# Fitting a nanobody to a fungal carrier domain

How do you grip a helical surface where greasy valines lie among small serines and charged side chains? Covering hydrocarbon is generally rewarding, but taking water away from a charge is costly unless a partner replaces it. That is the problem posed by our target, the carrier domain of nonribosomal peptide synthetase 2 from Gibberella zeae.

Here is the target: EPVDEFESSLLVVVSRVMNFKVNKSTSLAAIGMDSLSAIKLASSLRNAGYSIDTTDLLTAKTVFDIIFAARRQI

And here is the starting nanobody: QVQLQESGGGLVQAGGSLRLSCTTSGFTFRILAVSWFRQAPGEEREFVGAILRIAGFTDYADSVKGRFTISRDNAKNTFYLQMNSLKTEDTAVYYCAAKMPGRSDYDIREGYDYWGQGTQVTVSS

Folding the sequences together gives this model.
């Protein structure tokens, strides 16, 4: 089945860094996002090749918001 | 179908290095991640490390961090496991495996769909 590589890879990174199983609807608050984890996740996502900063993560409510923020640079 | 073929296994002395290769073929553009696993006689298969095909992200088991490095050459559809500072407990059959997108979870350590036949690595003291 067709699957978006951009989103799938991003979900893997989020899942591993936050140590939670996630999908696009997962609440960042529910998995424990805070200022420190946002810095760490932003760094990991940038290293992975995504255009995203810590502010994007602190304003996001769900994983979908992270995906949306990362895509606006394309 | 995705097919995987490992190569580069052999006998090496403790403290030595070895590089394994995993050549992929078939619908390789659909591969989300490639991982290396190993299995010693009488033990369960163990995650070694993984790399995403497109994004720059790797993950490693604690037992190999700092000693093993996974890399890829997407133009050759080939993934590598560089093993340095080898120990006798690294002796195992090493398998590469491919994870496809569209699974319900995104855990990089699980859910691998296609497997190679394995290559033996033996580390002598």

Every structure here comes from a model, and every effect on binding is calculated from those structures rather than measured. Each round makes substitutions in the binding loops, CDR1 to CDR3, of the best design so far. Numbering is sequential along each chain and follows no antibody scheme.

## 1. Position 57

We begin in CDR2 with F to Q at position 57, where the ring rests against target V13 and R16. The variant comes out far behind in the prediction, with no reliable bound arrangement. A polar amide probably cannot replace a broad nonpolar face, and we keep F57.

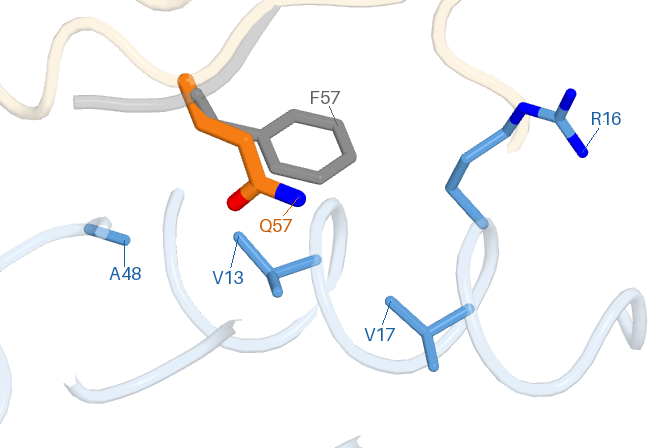
F to Q at position 57 is laid onto the earlier pose, with the old side chain gray, the new one orange, and target V13, R16, V17 and A48 blue. Only one of the repeated predictions is pictured each time, with dashes for its possible hydrogen bonds; the text follows the consensus of the predictions, so the two can differ.

## 2. Positions 56 and 106

This round pairs G to F at position 56 with Y to K at position 106. The glycine shares a backbone hydrogen bond with target A48, while the CDR3 tyrosine covers target S8, L11 and V12.

The calculation strongly disfavors the pair and yields no convincing complex. Crowding at 56 or a charge on the nonpolar patch could be responsible, but we cannot separate them.

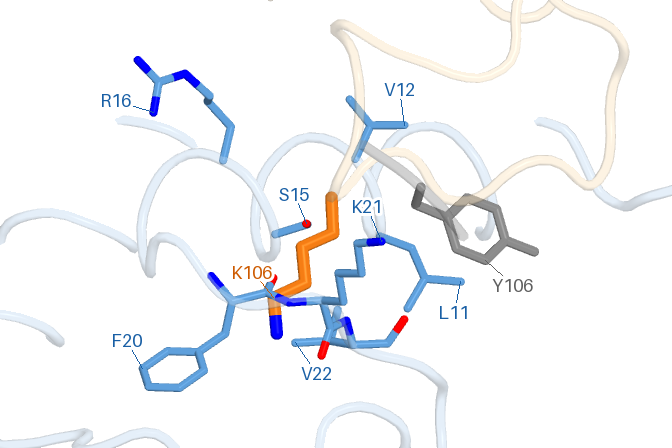
Y to K at position 106 is overlaid on the earlier pose near target L11, V12 and S15.

## 3. Position 108

Next is I to T at position 108, a CDR3 residue lying against target V12. The modelled interaction gets much weaker, and the nanobody's placement becomes uncertain. Threonine keeps the branching but is smaller and more polar, so it presumably covers the valine poorly.

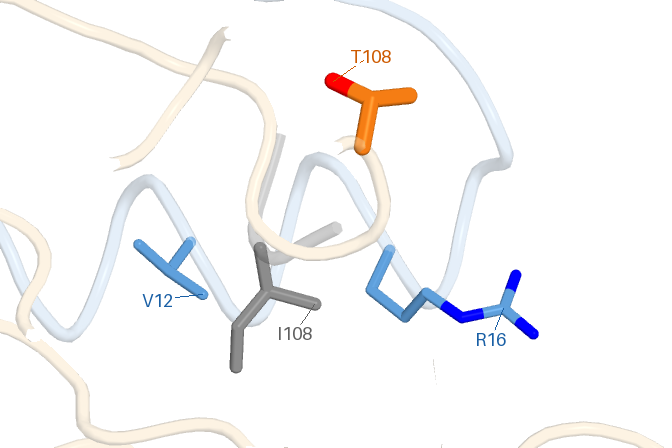
I to T at position 108 is superimposed on the earlier pose beside target V12 and R16.

## 4. Positions 32 and 109

Now take L to M at position 32 with R to K at position 109. The CDR1 leucine touches target S8 and V12, and the CDR3 arginine sits near another positive charge, target R16.

The predicted effect is strongly negative, leaving no trustworthy structure to inspect. Lysine retains the like charge and flexible methionine may fit less snugly, though neither can be blamed alone.

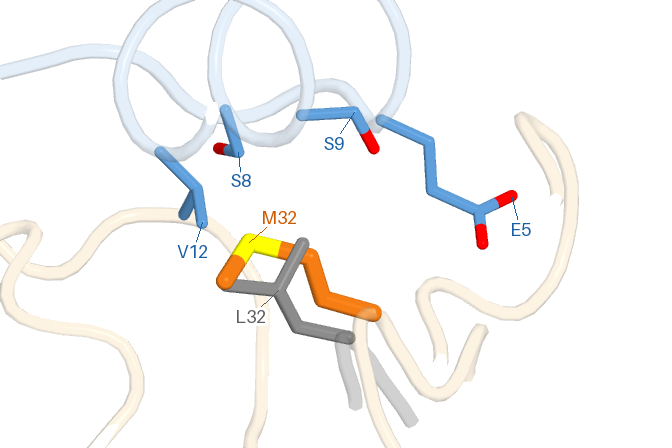
L to M at position 32 appears with target E5, S8, S9 and V12.

## 5. Position 29

Consider F to W at position 29, in CDR1, where the ring only grazes target E5. This is predicted to diminish binding. Tryptophan grazes the same residue, so the contacts leave the loss unexplained.

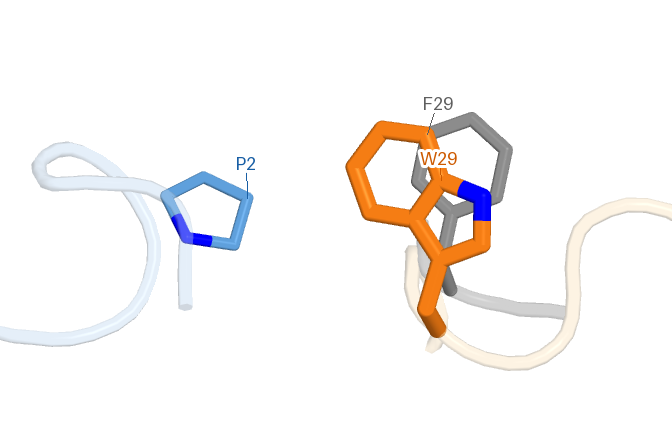
F to W at position 29 is shown near target P2.

## 6. Position 32

L to I at position 32 moves a branch in the side chain that meets target S8 and V12. The variant comes out behind in the prediction.

Isoleucine touches target E5 and S8 but loses V12, while binder D105 picks up target K21. Exchanging a nonpolar neighbor for a charged one is plausibly a poor trade for a hydrocarbon side chain.

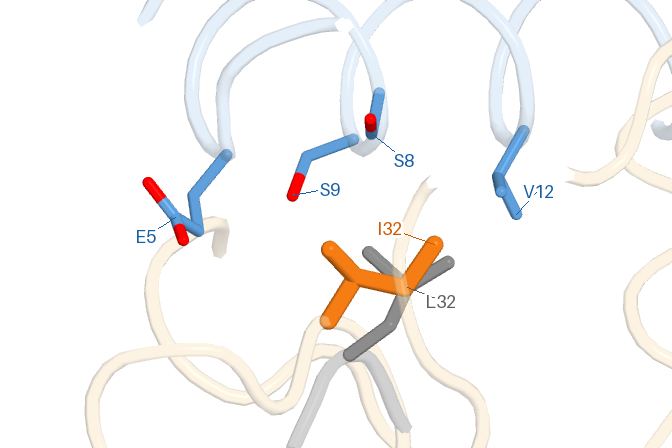
L to I at position 32 is drawn among target E5, S8, S9 and V12.

## 7. Position 30

What about R to Y at position 30, a CDR1 residue with no consistent target contact? The prediction is essentially unchanged. Tyrosine reaches target V3, apparently to little benefit, and the starting nanobody remains the best design so far.

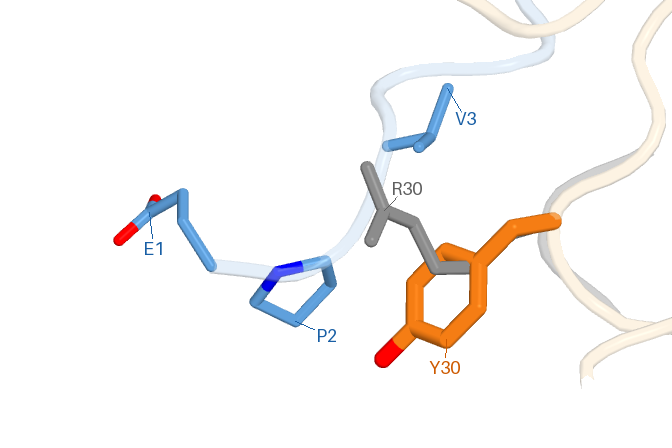
R to Y at position 30 appears beside target E1, P2 and V3.

## 8. Position 106

Y to W at position 106 enlarges the ring covering target S8, L11 and V12. The modelled interaction gets far weaker. Tryptophan touches the same residues, so the contacts alone do not tell us why. Perhaps tyrosine's shape or hydroxyl matters.

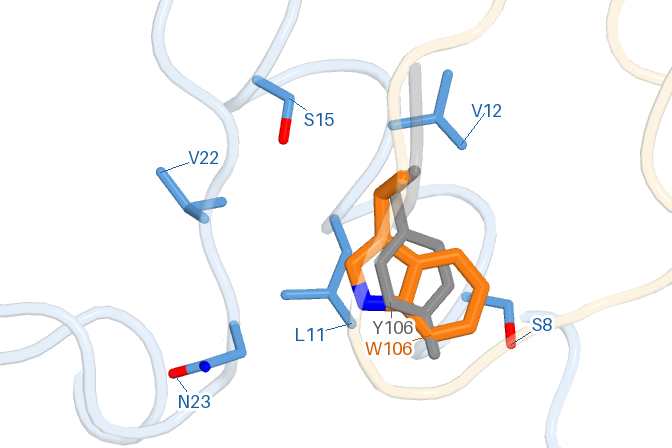
Y to W at position 106 is shown with target S8, L11 and V12.

## 9. Positions 54 and 57

Within CDR2, I to T at position 54 accompanies F to L at position 57. The isoleucine brushes target E5, and the phenylalanine lies on target V13 and R16.

Together they are predicted to diminish binding sharply, and no dependable pose emerges. Loss of the ring would explain both this and round 1, although the threonine may contribute.

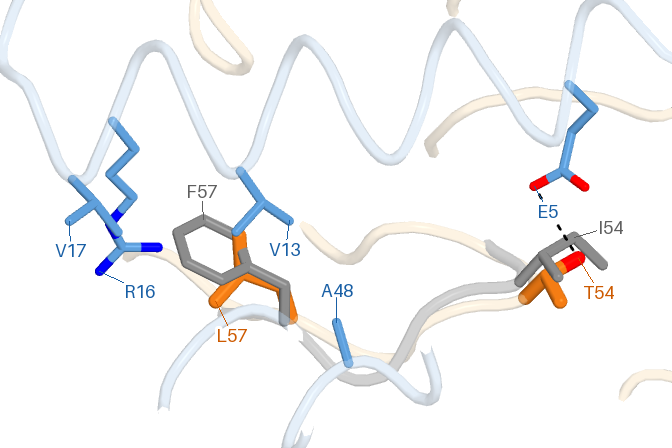
I to T at position 54 and F to L at position 57 appear with target E5, V13 and R16.

## 10. Position 104

In CDR3 we have S to D at position 104, where serine makes no lasting contact with the target. The predicted effect is positive, and D104 is carried forward.

Aspartate only skims target N23, hardly enough to explain the gain. It might influence the loop's shape or charge balance.

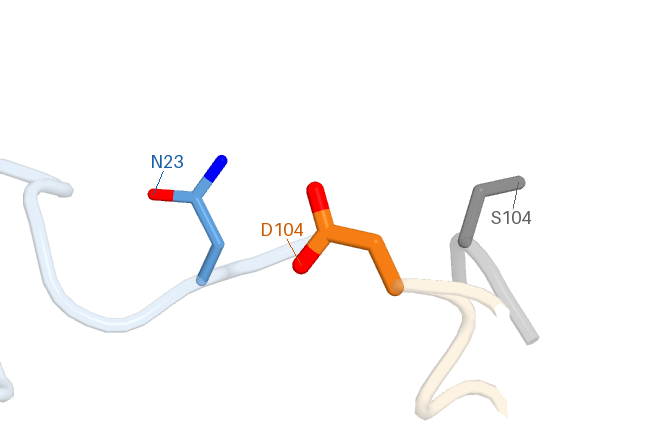
S to D at position 104 is drawn beside target N23.

## 11. Position 56

G to N at position 56 adds a side chain where the backbone hydrogen-bonds to target A48. The calculation favors it, making this the best design so far.

Asparagine keeps that bond, settles against A48 and adds a hydrogen bond to the backbone of target N47. Its compact amide probably suits this exposed backbone. Elsewhere, binder R30 gains packing and a salt bridge with target E5, which may also help.

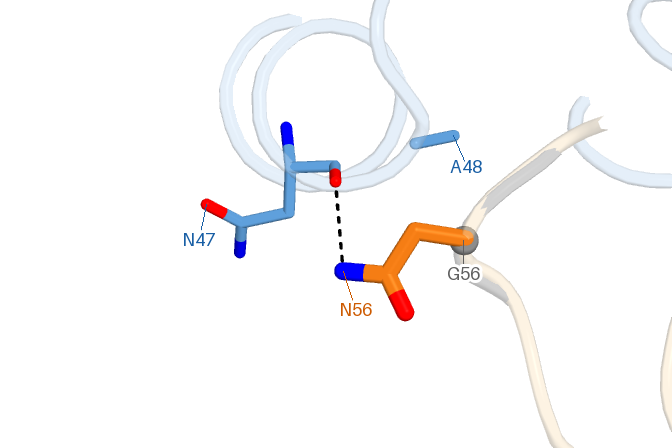
G to N at position 56 is shown with target N47 and A48.

## 12. Positions 29 and 101

Here F to S at position 29 comes with P to L at position 101. The phenylalanine now has no regular target partner, while the CDR3 proline touches target V3. The modelled interaction gets stronger, and we keep both.

Leucine lies against target E5, serine just brushes it, and binder R30 loses its contacts there. Leucine may cover the glutamate's hydrocarbon stem, but the credit belongs to the pair.

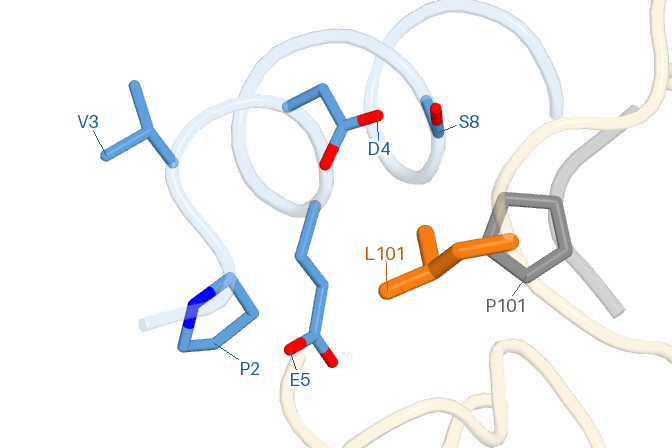
P to L at position 101 appears near target V3, D4 and E5.

## 13. Position 31

I to D at position 31 puts a charge on a CDR1 residue in glancing contact with target E5. The variant comes out about level in the prediction and is not retained.

Aspartate's contact is equally faint, and binder R30 regains its salt bridge to target E5. Position 31 seems too peripheral for this change to matter much.

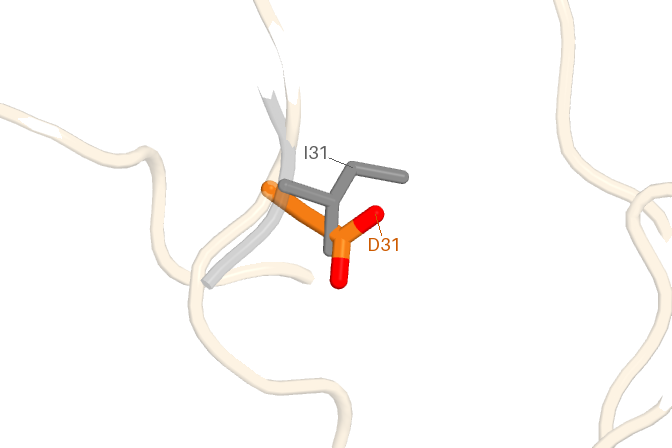
I to D at position 31 is shown with no target residue close enough to draw.

## 14. Position 53

Now comes R to M at position 53, where the CDR2 arginine forms a salt bridge with target E5. The substitution is disfavored by the calculation.

Methionine finds no stable partner. Binder R30 bridges to target E5 and binder L101 reaches target V3, but these apparently fail to repay the lost charge pair.

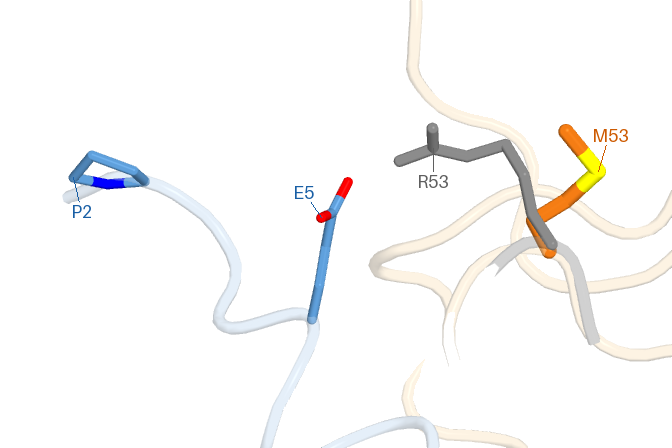
R to M at position 53 is drawn with target P2 and E5.

## 15. Position 55

A to L at position 55 enlarges a CDR2 residue that lightly touches target S9 and A48. The predicted effect is negative.

Leucine presses against target S9, A48 and Y50, while binder N56 loses its hydrogen bond to target N47. The added bulk may nudge the loop out of position.

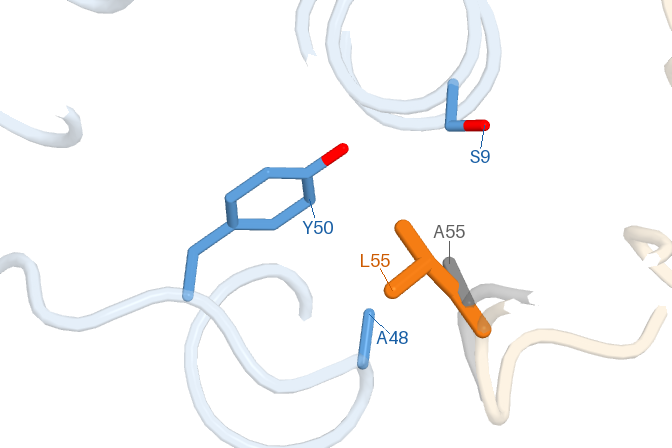
A to L at position 55 appears among target S9, A48 and Y50.

## 16. Positions 32 and 52

This round combines L to S at position 32 and L to S at position 52. The first leucine now meets target S8 and S9, and the second, in CDR2, meets target S9 and V12.

The pair falls far behind in the prediction, without a credible bound pose. Small polar serines probably leave the helix uncovered, though their separate costs are unknown.

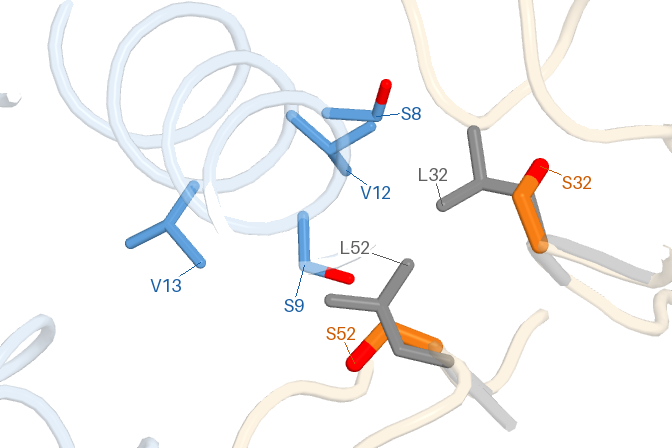
L to S at positions 32 and 52 is laid onto the earlier pose by target S8, S9, V12 and V13.

## What this target asks of a binder

The best design overall comes from round 12. It carries S29, N56, L101 and D104, has a confidently modelled interface, and stands far ahead of the start in the prediction.

Here is its sequence: QVQLQESGGGLVQAGGSLRLSCTTSGFTSRILAVSWFRQAPGEEREFVGAILRIANFTDYADSVKGRFTISRDNAKNTFYLQMNSLKTEDTAVYYCAAKMLGRDDYDIREGYDYWGQGTQVTVSS

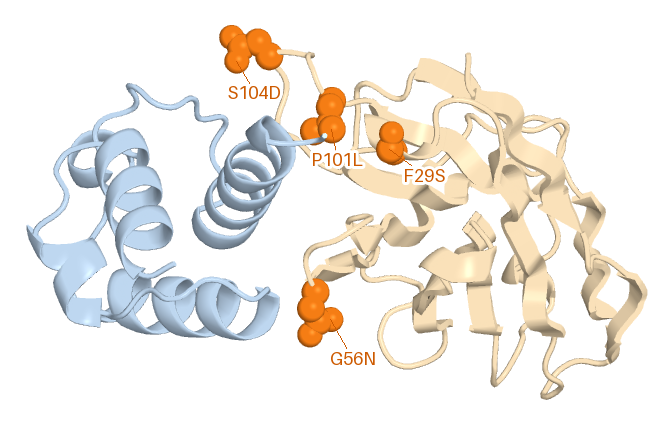
The final complex has the target in pale blue and the binder in pale orange, with side chains that differ from the start as orange spheres.

The predictions favor a closely fitted, largely nonpolar cover over the target helix around V12 and V13. On the binder, that means leucines at 32 and 52, phenylalanine at 57, tyrosine at 106 and isoleucine at 108, although position 52 is never changed alone.

Around that core they favor matched polar partners: binder R53 for target E5, and binder N56 for the target backbone at N47 and A48. The final model also pairs binder D59 with target R16 and binder E110 with target K21, salt bridges that no round tests. Binder D104 is favored for less obvious reasons, as are S29 and L101 together.

The calculations argue against making the core polar, removing the charge at 53 or adding bulk at 55. Even leucine to isoleucine at 32, or tyrosine to tryptophan at 106, weakens predicted binding, so this surface appears to need a particular shape as well as a suitable chemistry.